# A minibinder against a HAD family hydrolase from Myroides

A tyrosine projected from a helix of the target, a HAD family hydrolase from Myroides, and two helices of a 93-residue minibinder gathered around its ring. Nothing described here was measured: every structure and every effect on binding was predicted by computation.

Target sequence: MRVSFDFDGTLTEAEVAQYAKELTNKGIDVFIVTGRYNELLCAMNGGGSNDDLFLLADKIGITHKHIIFTNRADKSYTIGGSGLIWHLDDDLNALNDINRYSDVKGIWIGEDNWKEQCDKLIKEASI

Starting binder sequence: DKESVKEVKKLAKKAVKKGKEATTSDELKEIGHKFTKEIVEVIEKSDDPKKLAEIMYREGALFLVLTVINTLRLKGNNDIADAIEEELEKMMQ

Co-folded model of the target and the binder:
């Protein structure tokens, strides 16, 4: 089973990072899908850094190959047809596009019950 | 194989043409979704994904190459994604 999280404003929250770690420990394939520039484009665009992201991925247990950079492109292009169960994000515009243009369920971190929604979909996919 | 080459070349040309004709964000999103899905399916069946990436790059479909790499990784096809990414880096030098 495969799921994804945004980084900025999502995994940067301690509760969300802990949840992602719990899912990884259960053997769920957890991905990070971020609009950030990758290492190549950071170098070309004045040397932005993803060190914070890589360090958090290491703490959670997410392999760096599961870190997906869209380089400012719409996440829905990448997420569409991926087979992810859900994507958790704080950006309502990105979630609207994911829900409108793909079969992946976009879940908003601002919902009080976001974790229950995520857990429900994992349980439904496992049956 | 020769079938995959013909199909990817056709898809890349169509995507570039429709992308140039697009006037709204919604049109670009629909183009991106459609062609990414179709190209990933062809690449997954191919015995030469590096050649297909070269063709897409030559047709001016860099955006699609980047998106296809990402989708392949999300699907768990890391070996194919790595091969395409390596080829792209060579072509961009």
């Amino acid at each position: 089973m495969r799921v994804s999280f945004d980084f900025d404003g999502t995994l940067t929250e301690a509760e969300v990072a802990q949840y992602a770690k719990e899912l990884t420990n259960k053997g769920i394939d957890v991905f990070i899908v971020t609009g950030r520039y990758n290492e190549l484009l950071c170098a070309m665009n004045g040397g932005g850094s993803n060190d914070d992201l890589f360090l958090l991925a290491d703490k959670i247990g997410i392999t760096h190959k599961h870190i997906i950079f869209t380089n400012r492109a719409d996440k829905s292009y990448t997420i569409g047809g991926s087979g992810l169960i859900w994507h958790l994000d704080d950006d309502l515009n990105a979630l609207n596009d994911i829900n409108r243009y793909s079969d992946v369920k976009g879940i908003w971190i601002g919902e009080d019950n976001w974790k229950e929604q995520c857990d429900k979909l994992i349980k439904e996919a496992s049956i | 194989d020769k079938e995959s080459v013909k199909e990817v070349k056709k898809l890349a040309k169509k995507a570039v043409k429709k992308g140039k004709e697009a006037t709204t964000s919604d049109e670009l999103k629909e183009i991106g979704h459609k062609f990414t899905k179709e190209i990933v399916e062809v690449i997954e069946k191919s015995d030469d994904p590096k050649k297909l990436a070269e063709i897409m790059y030559r047709e001016g479909a860099l955006f699609l190459v980047l998106t296809v790499i990402n989708t392949l990784r999300l699907k768990g096809n890391n070996d194919i994604a790595d091969a395409i990414e390596e080829e792209l880096e060579k072509m961009m030098q």

The tyrosine was target Y77. Binder K29 and H33 met it from helix 2, and F63 and T67 from helix 4. Farther along helix 4, binder L74 lay in a largely nonpolar pocket that included target F31, I68 and L84. Each candidate was made from, and compared with, the best design so far, called the parent.

## The pocket and the surroundings of target Y77

With H33F/L74I, the binder was predicted to hold the target about as firmly as before, and the parent was kept. Binder F33 gave up the histidine's hydrogen bonds to target S76 and its packing on Y77, resting against G80 and Y101. Binder I74 stayed in the pocket but no longer reached target T78 or I79. The pair was tolerated, although opposing effects could have cancelled.

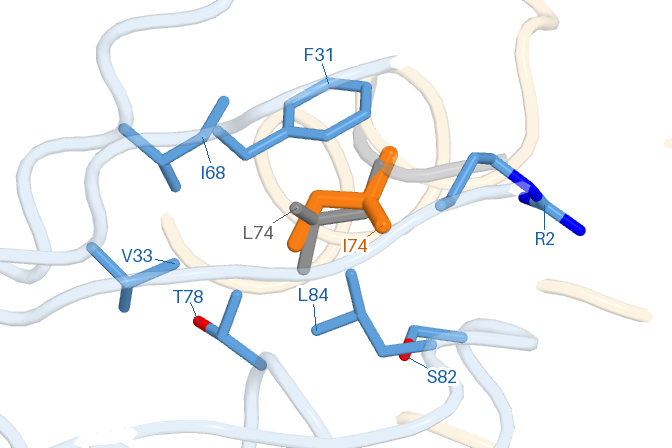
L74I is shown with the old side chain in gray, the new one in orange, and target residues including F31, I68 and L84 in blue. Only one of the repeated predictions is pictured each time, with dashes for its possible hydrogen bonds; a bond that most other predictions lack is treated as absent in the text.

I55V/T67I was essentially binding-neutral in the model and was not retained. Binder position 55, on helix 3, had no lasting contact with the target in either form. Binder I67 leaned on target Y77, as the threonine had.

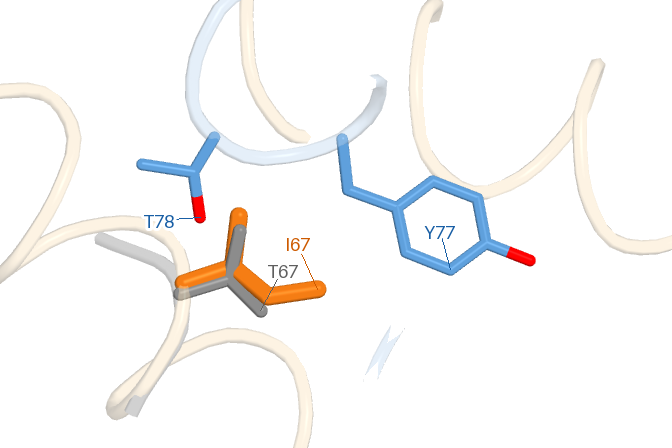
T67I is shown beside target Y77 and T78.

Predicted affinity after G32I/T71V stood far above that of the parent, and this candidate took its place. Binder G32 had only grazed target Y77, whereas isoleucine packed against it. Binder V71 traded the threonine's hydrogen bond to the backbone of target T78 for packing on that residue, and binder N70 gained a hydrogen bond to it. Burying more nonpolar surface probably helped, though neither mutation could be credited alone.

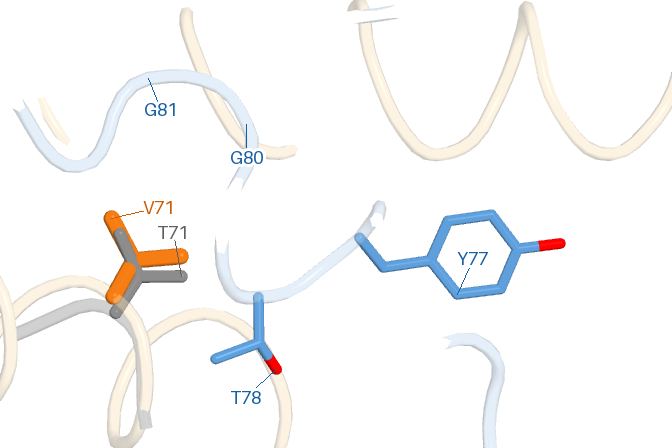
T71V is shown with target Y77, T78, G80 and G81.

## Helix 4, from the pocket to the ring

In terms of predicted binding, E30L/L74R was a long step backward from the parent. No reliable pose emerged, so the new contacts were unknown. In the parent, binder E30 had rested on target Y101, while binder L74 lay among target F31, V33, I68, I79 and L84. The cost of placing a charged arginine among such neighbors was a likely cause, although E30L may have contributed.

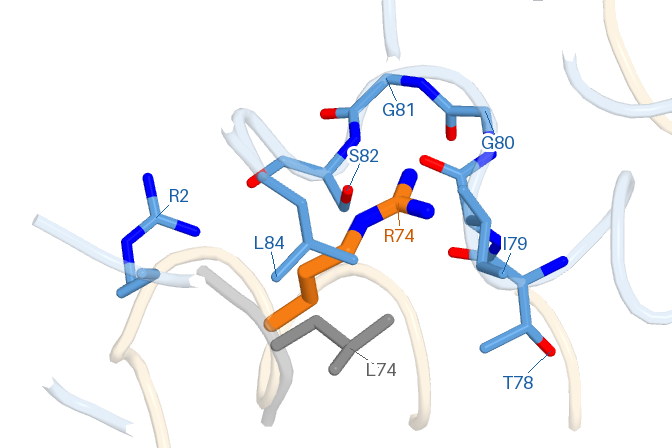
L74R is overlaid on the parent's pose, near target R2, I79, S82 and L84.

Grafting L74K/N78S onto the parent greatly loosened its modelled grip, and again the binder could not be placed with confidence. Binder N78, on helix 5, had merely brushed target K65. Suspicion therefore fell mainly on the new lysine, which would have to shed water to enter the pocket.

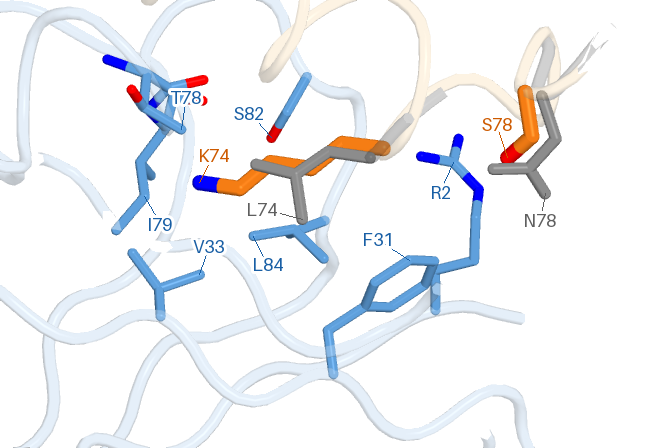
L74K/N78S is overlaid on the parent's pose, with target residues including F31, V33 and L84.

With E30D/F63W, the binder was expected to hold the target much less firmly. Binder F63 had packed against target A73 and Y77, but the larger tryptophan found no steady contact. The shortened binder D30 scarcely reached target Y101, and binder N70 lost its hydrogen bond to target T78. A poor fit for the indole ring was plausible, but its effect was not isolated.

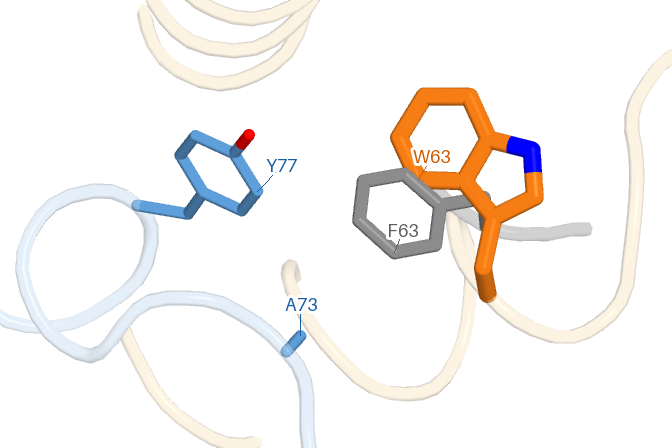
F63W is shown with target A73 and Y77.

T67I/L74I was a large gain for predicted binding and became the parent, carrying G32I/T71V with it. Binder I67 still packed on target Y77. Binder I74 kept the backbone hydrogen bond to target R2 and the packing on F31, I68, S82 and L84, while losing V33, T78 and I79. Elsewhere, binder K29 regained packing on target D97.

These contacts did not readily explain so large a gain. Both mutations had appeared separately in neutral candidates, so their value may have depended on each other or on G32I/T71V, or been masked by their earlier partners.

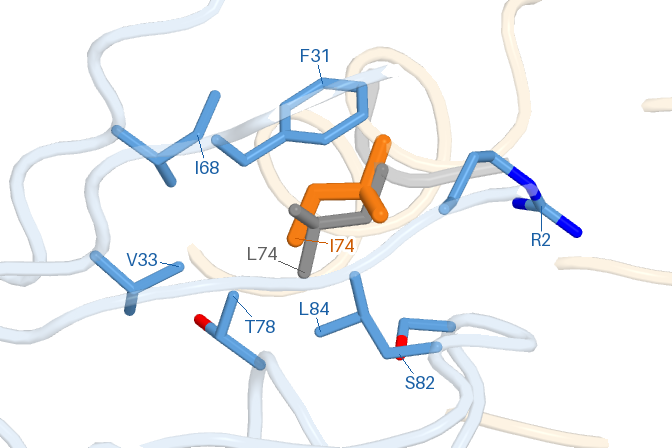
L74I is shown among target R2, F31, V33, I68, T78, S82 and L84.

Computed affinity after I74K/K75R stood far below that of the new parent, and no trustworthy pose was found. Binder K75 had lain against target S82, and arginine preserved its charge. The lysine at binder position 74 was the more drastic change, and the outcome again suggested a pocket inhospitable to positive charge.

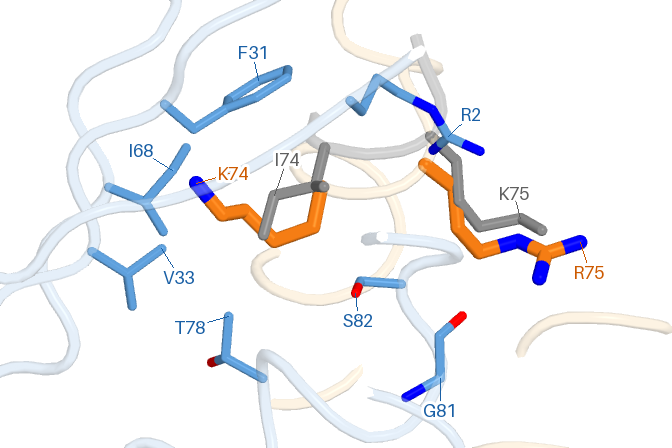
I74K/K75R is overlaid on the parent's pose, near target R2, F31, I68 and S82.

In terms of modelled binding, N70D/I74V was a step backward. Binder D70 still packed on target I68 and T78 but lost the hydrogen bonds to T78 and the backbone of F69. Asparagine's amide can donate hydrogen bonds and a carboxylate cannot, which may account for the loss. The smaller binder V74 also fell out of contact with target F31.

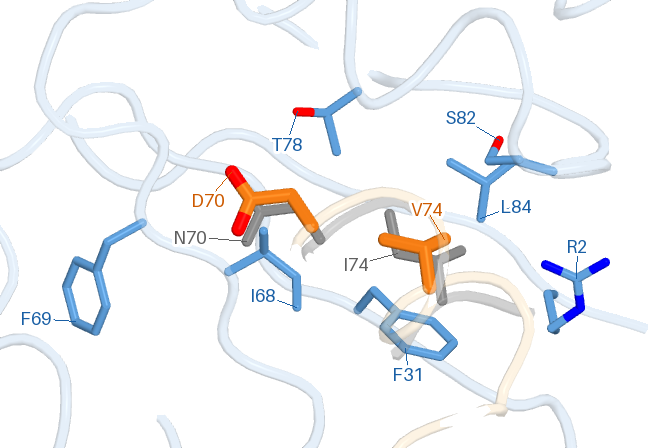
N70D/I74V is shown with target residues including F31, I68, F69 and T78.

## Helix 2 and its partners on helix 4

Grafting K29F/I74V onto the parent sharply loosened its predicted grip. Binder F29 packed on target Y77 and Y101 but could not replace the lysine's salt bridge to D97. Binder E30 also left target Y101, and binder N70 lost its hydrogen bond to target T78. Valine kept the isoleucine's pocket partners this time, pointing to the lost charge pair as a likely contributor.

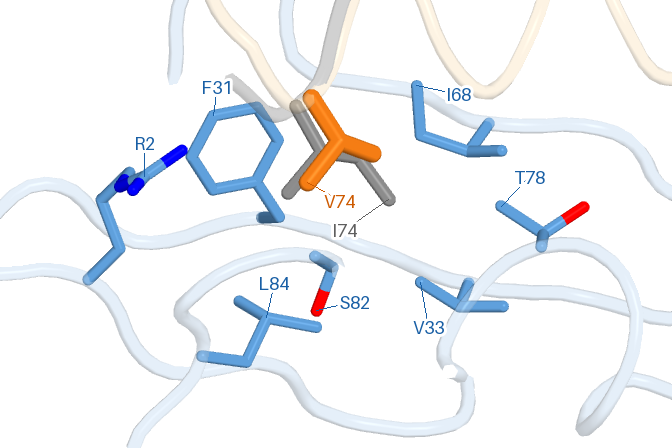
I74V is shown with target residues including F31, I68, S82 and L84.

With F63L/I74V, the binder held the target far less firmly in the prediction. Binder L63 lost target Y77 and only skimmed A73, while binder V74 lost target F31. Binder K29 gained a salt bridge to target D74 but stopped packing on D97, and binder E30 parted from target Y101. Taken with the tryptophan result, this suggested that phenylalanine's size and flat shape suited binder position 63, though neither replacement was tried alone.

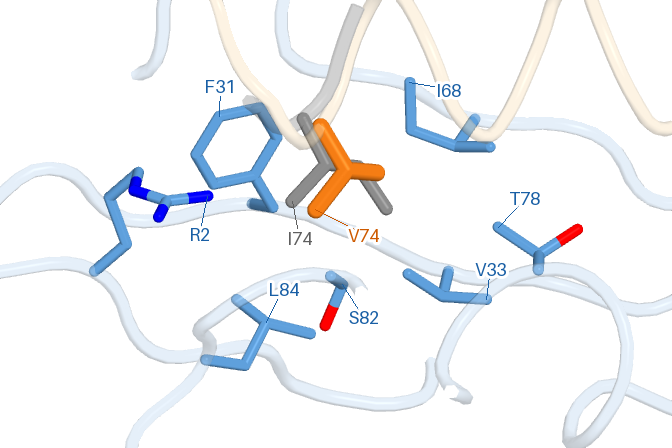
I74V is shown near target R2, F31, V33 and I68.

E30S/I32V was predicted to be roughly binding-neutral, and the parent stayed. Binder S30 made only glancing contact with target Y101, while binder V32 still packed on target Y77. The glutamate's contact thus appeared dispensable, and a smaller branched side chain seemed sufficient beside the ring.

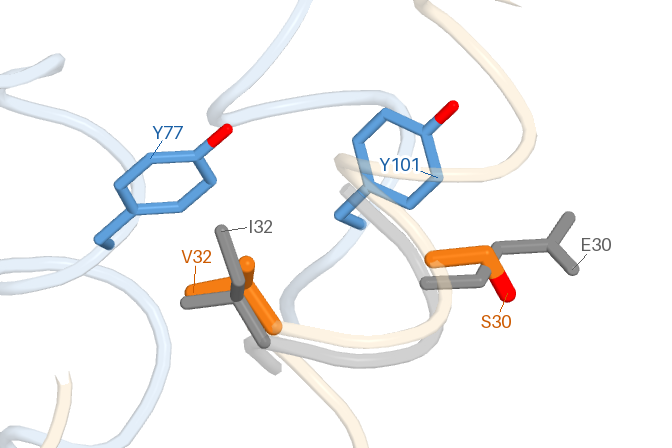
E30S/I32V is shown with target Y77 and Y101.

## The pocket and its polar neighbors

Predicted affinity after N70Y/I74L stood far below the parent's, with no dependable pose to inspect. Leucine had occupied the pocket in earlier parents, so its return alone seemed unlikely to unseat the binder. More probably, the bulky tyrosine did not fit where binder N70 had hydrogen-bonded to target F69 and T78.

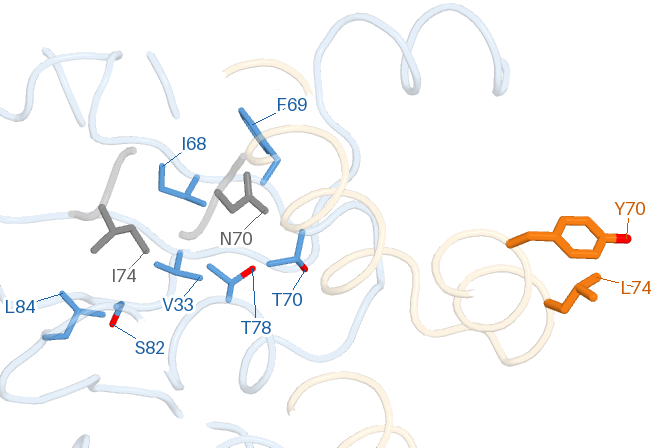
N70Y/I74L is overlaid on the parent's pose, near target I68, F69, T78 and L84.

In terms of computed binding, H33M/I74F was a step backward. Binder M33 kept target Y77 but lost the hydrogen bond to S76 and the packing on S76 and Y101. Binder F74 added target V33 and T78 to its pocket partners. Among other shifts, binder K29 gained polar contacts with target D74 and S76, and binder N70 lost its hydrogen bond to target T78. Touching more of the pocket evidently did not ensure a better prediction.

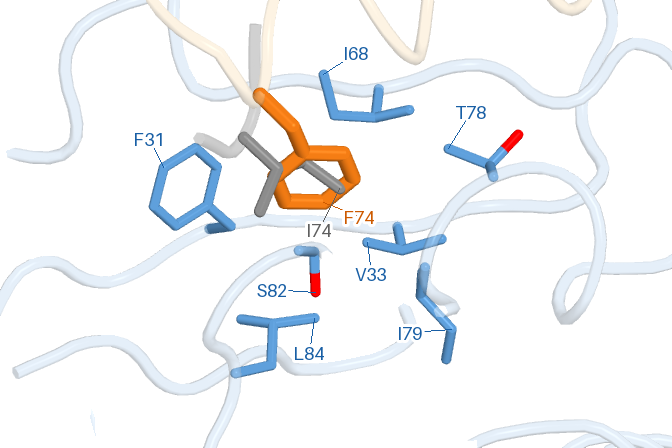
I74F is shown among target F31, V33, I68, T78, I79, S82 and L84.

Grafting I32V/K75S onto the parent loosened its expected grip. Binder V32 remained on target Y77, but binder S75 only brushed target R2, G81 and S82, whereas lysine had packed on S82. The neighboring binder I74 exchanged target I68 for T78. Since I32V had been tolerated before, loss of the long lysine side chain was the likelier cause.

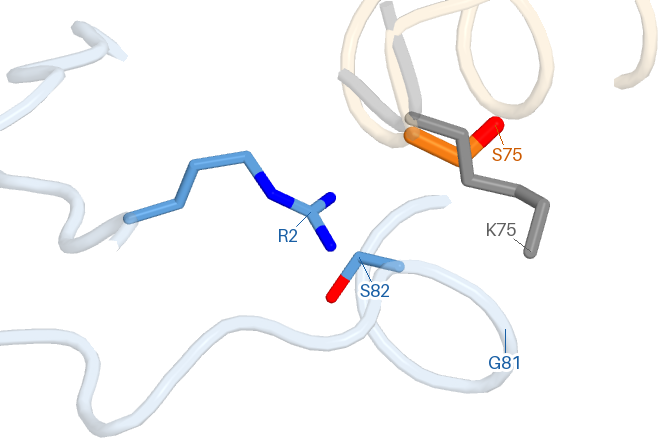
K75S is shown with target R2, G81 and S82.

With I32L/N70I, the binder was predicted to hold the target much less firmly, and its position could not be resolved with confidence. Isoleucine at binder position 70 had no side-chain group able to bond to target F69 or T78, a plausible reason for the loss. The differently branched binder L32 may also have fitted poorly against target Y77.

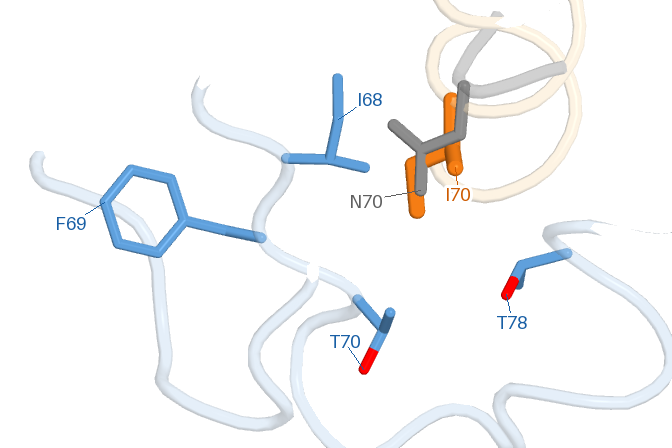
N70I is shown with target I68, F69, T70 and T78.

## The interface as a whole

The best design combined G32I/T71V with T67I/L74I. It was predicted to bind far better than the starting design, through a confidently modelled interface.

Final binder sequence: DKESVKEVKKLAKKAVKKGKEATTSDELKEIIHKFTKEIVEVIEKSDDPKKLAEIMYREGALFLVLIVINVLRIKGNNDIADAIEEELEKMMQ

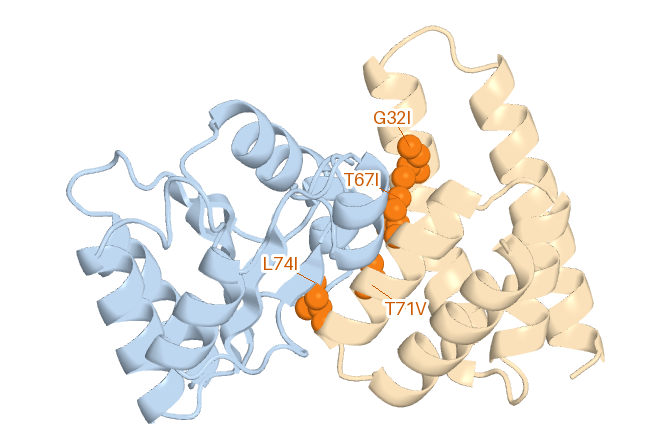
The final complex is shown with the target in pale blue, the binder in pale orange, and the side chains that differ from the start as orange spheres.

The predictions favored a nonpolar collar around target Y77 and T78. On the binder, this meant isoleucine or valine at 32, phenylalanine at 63, isoleucine at 67 and valine at 71. For the pocket of target F31, I68 and L84, they favored isoleucine at binder position 74, in company with I67. Leucine was workable there, every candidate with valine or phenylalanine lost ground, and those with lysine or arginine had no reliable pose.

Around this core, the predictions favored keeping binder N70 for its hydrogen bonds to target F69 and T78, binder K29 for its salt bridge to target D97, and binder K75 against target S82. Binder positions 30 and 55 appeared more forgiving, and the evidence at 33 was mixed. Because mutations always came in pairs, these assignments remained inferences. The changes most consistently disfavored were positive charge in the pocket, replacement of the binder's amide at 70, and a larger or smaller side chain in place of its phenylalanine at 63.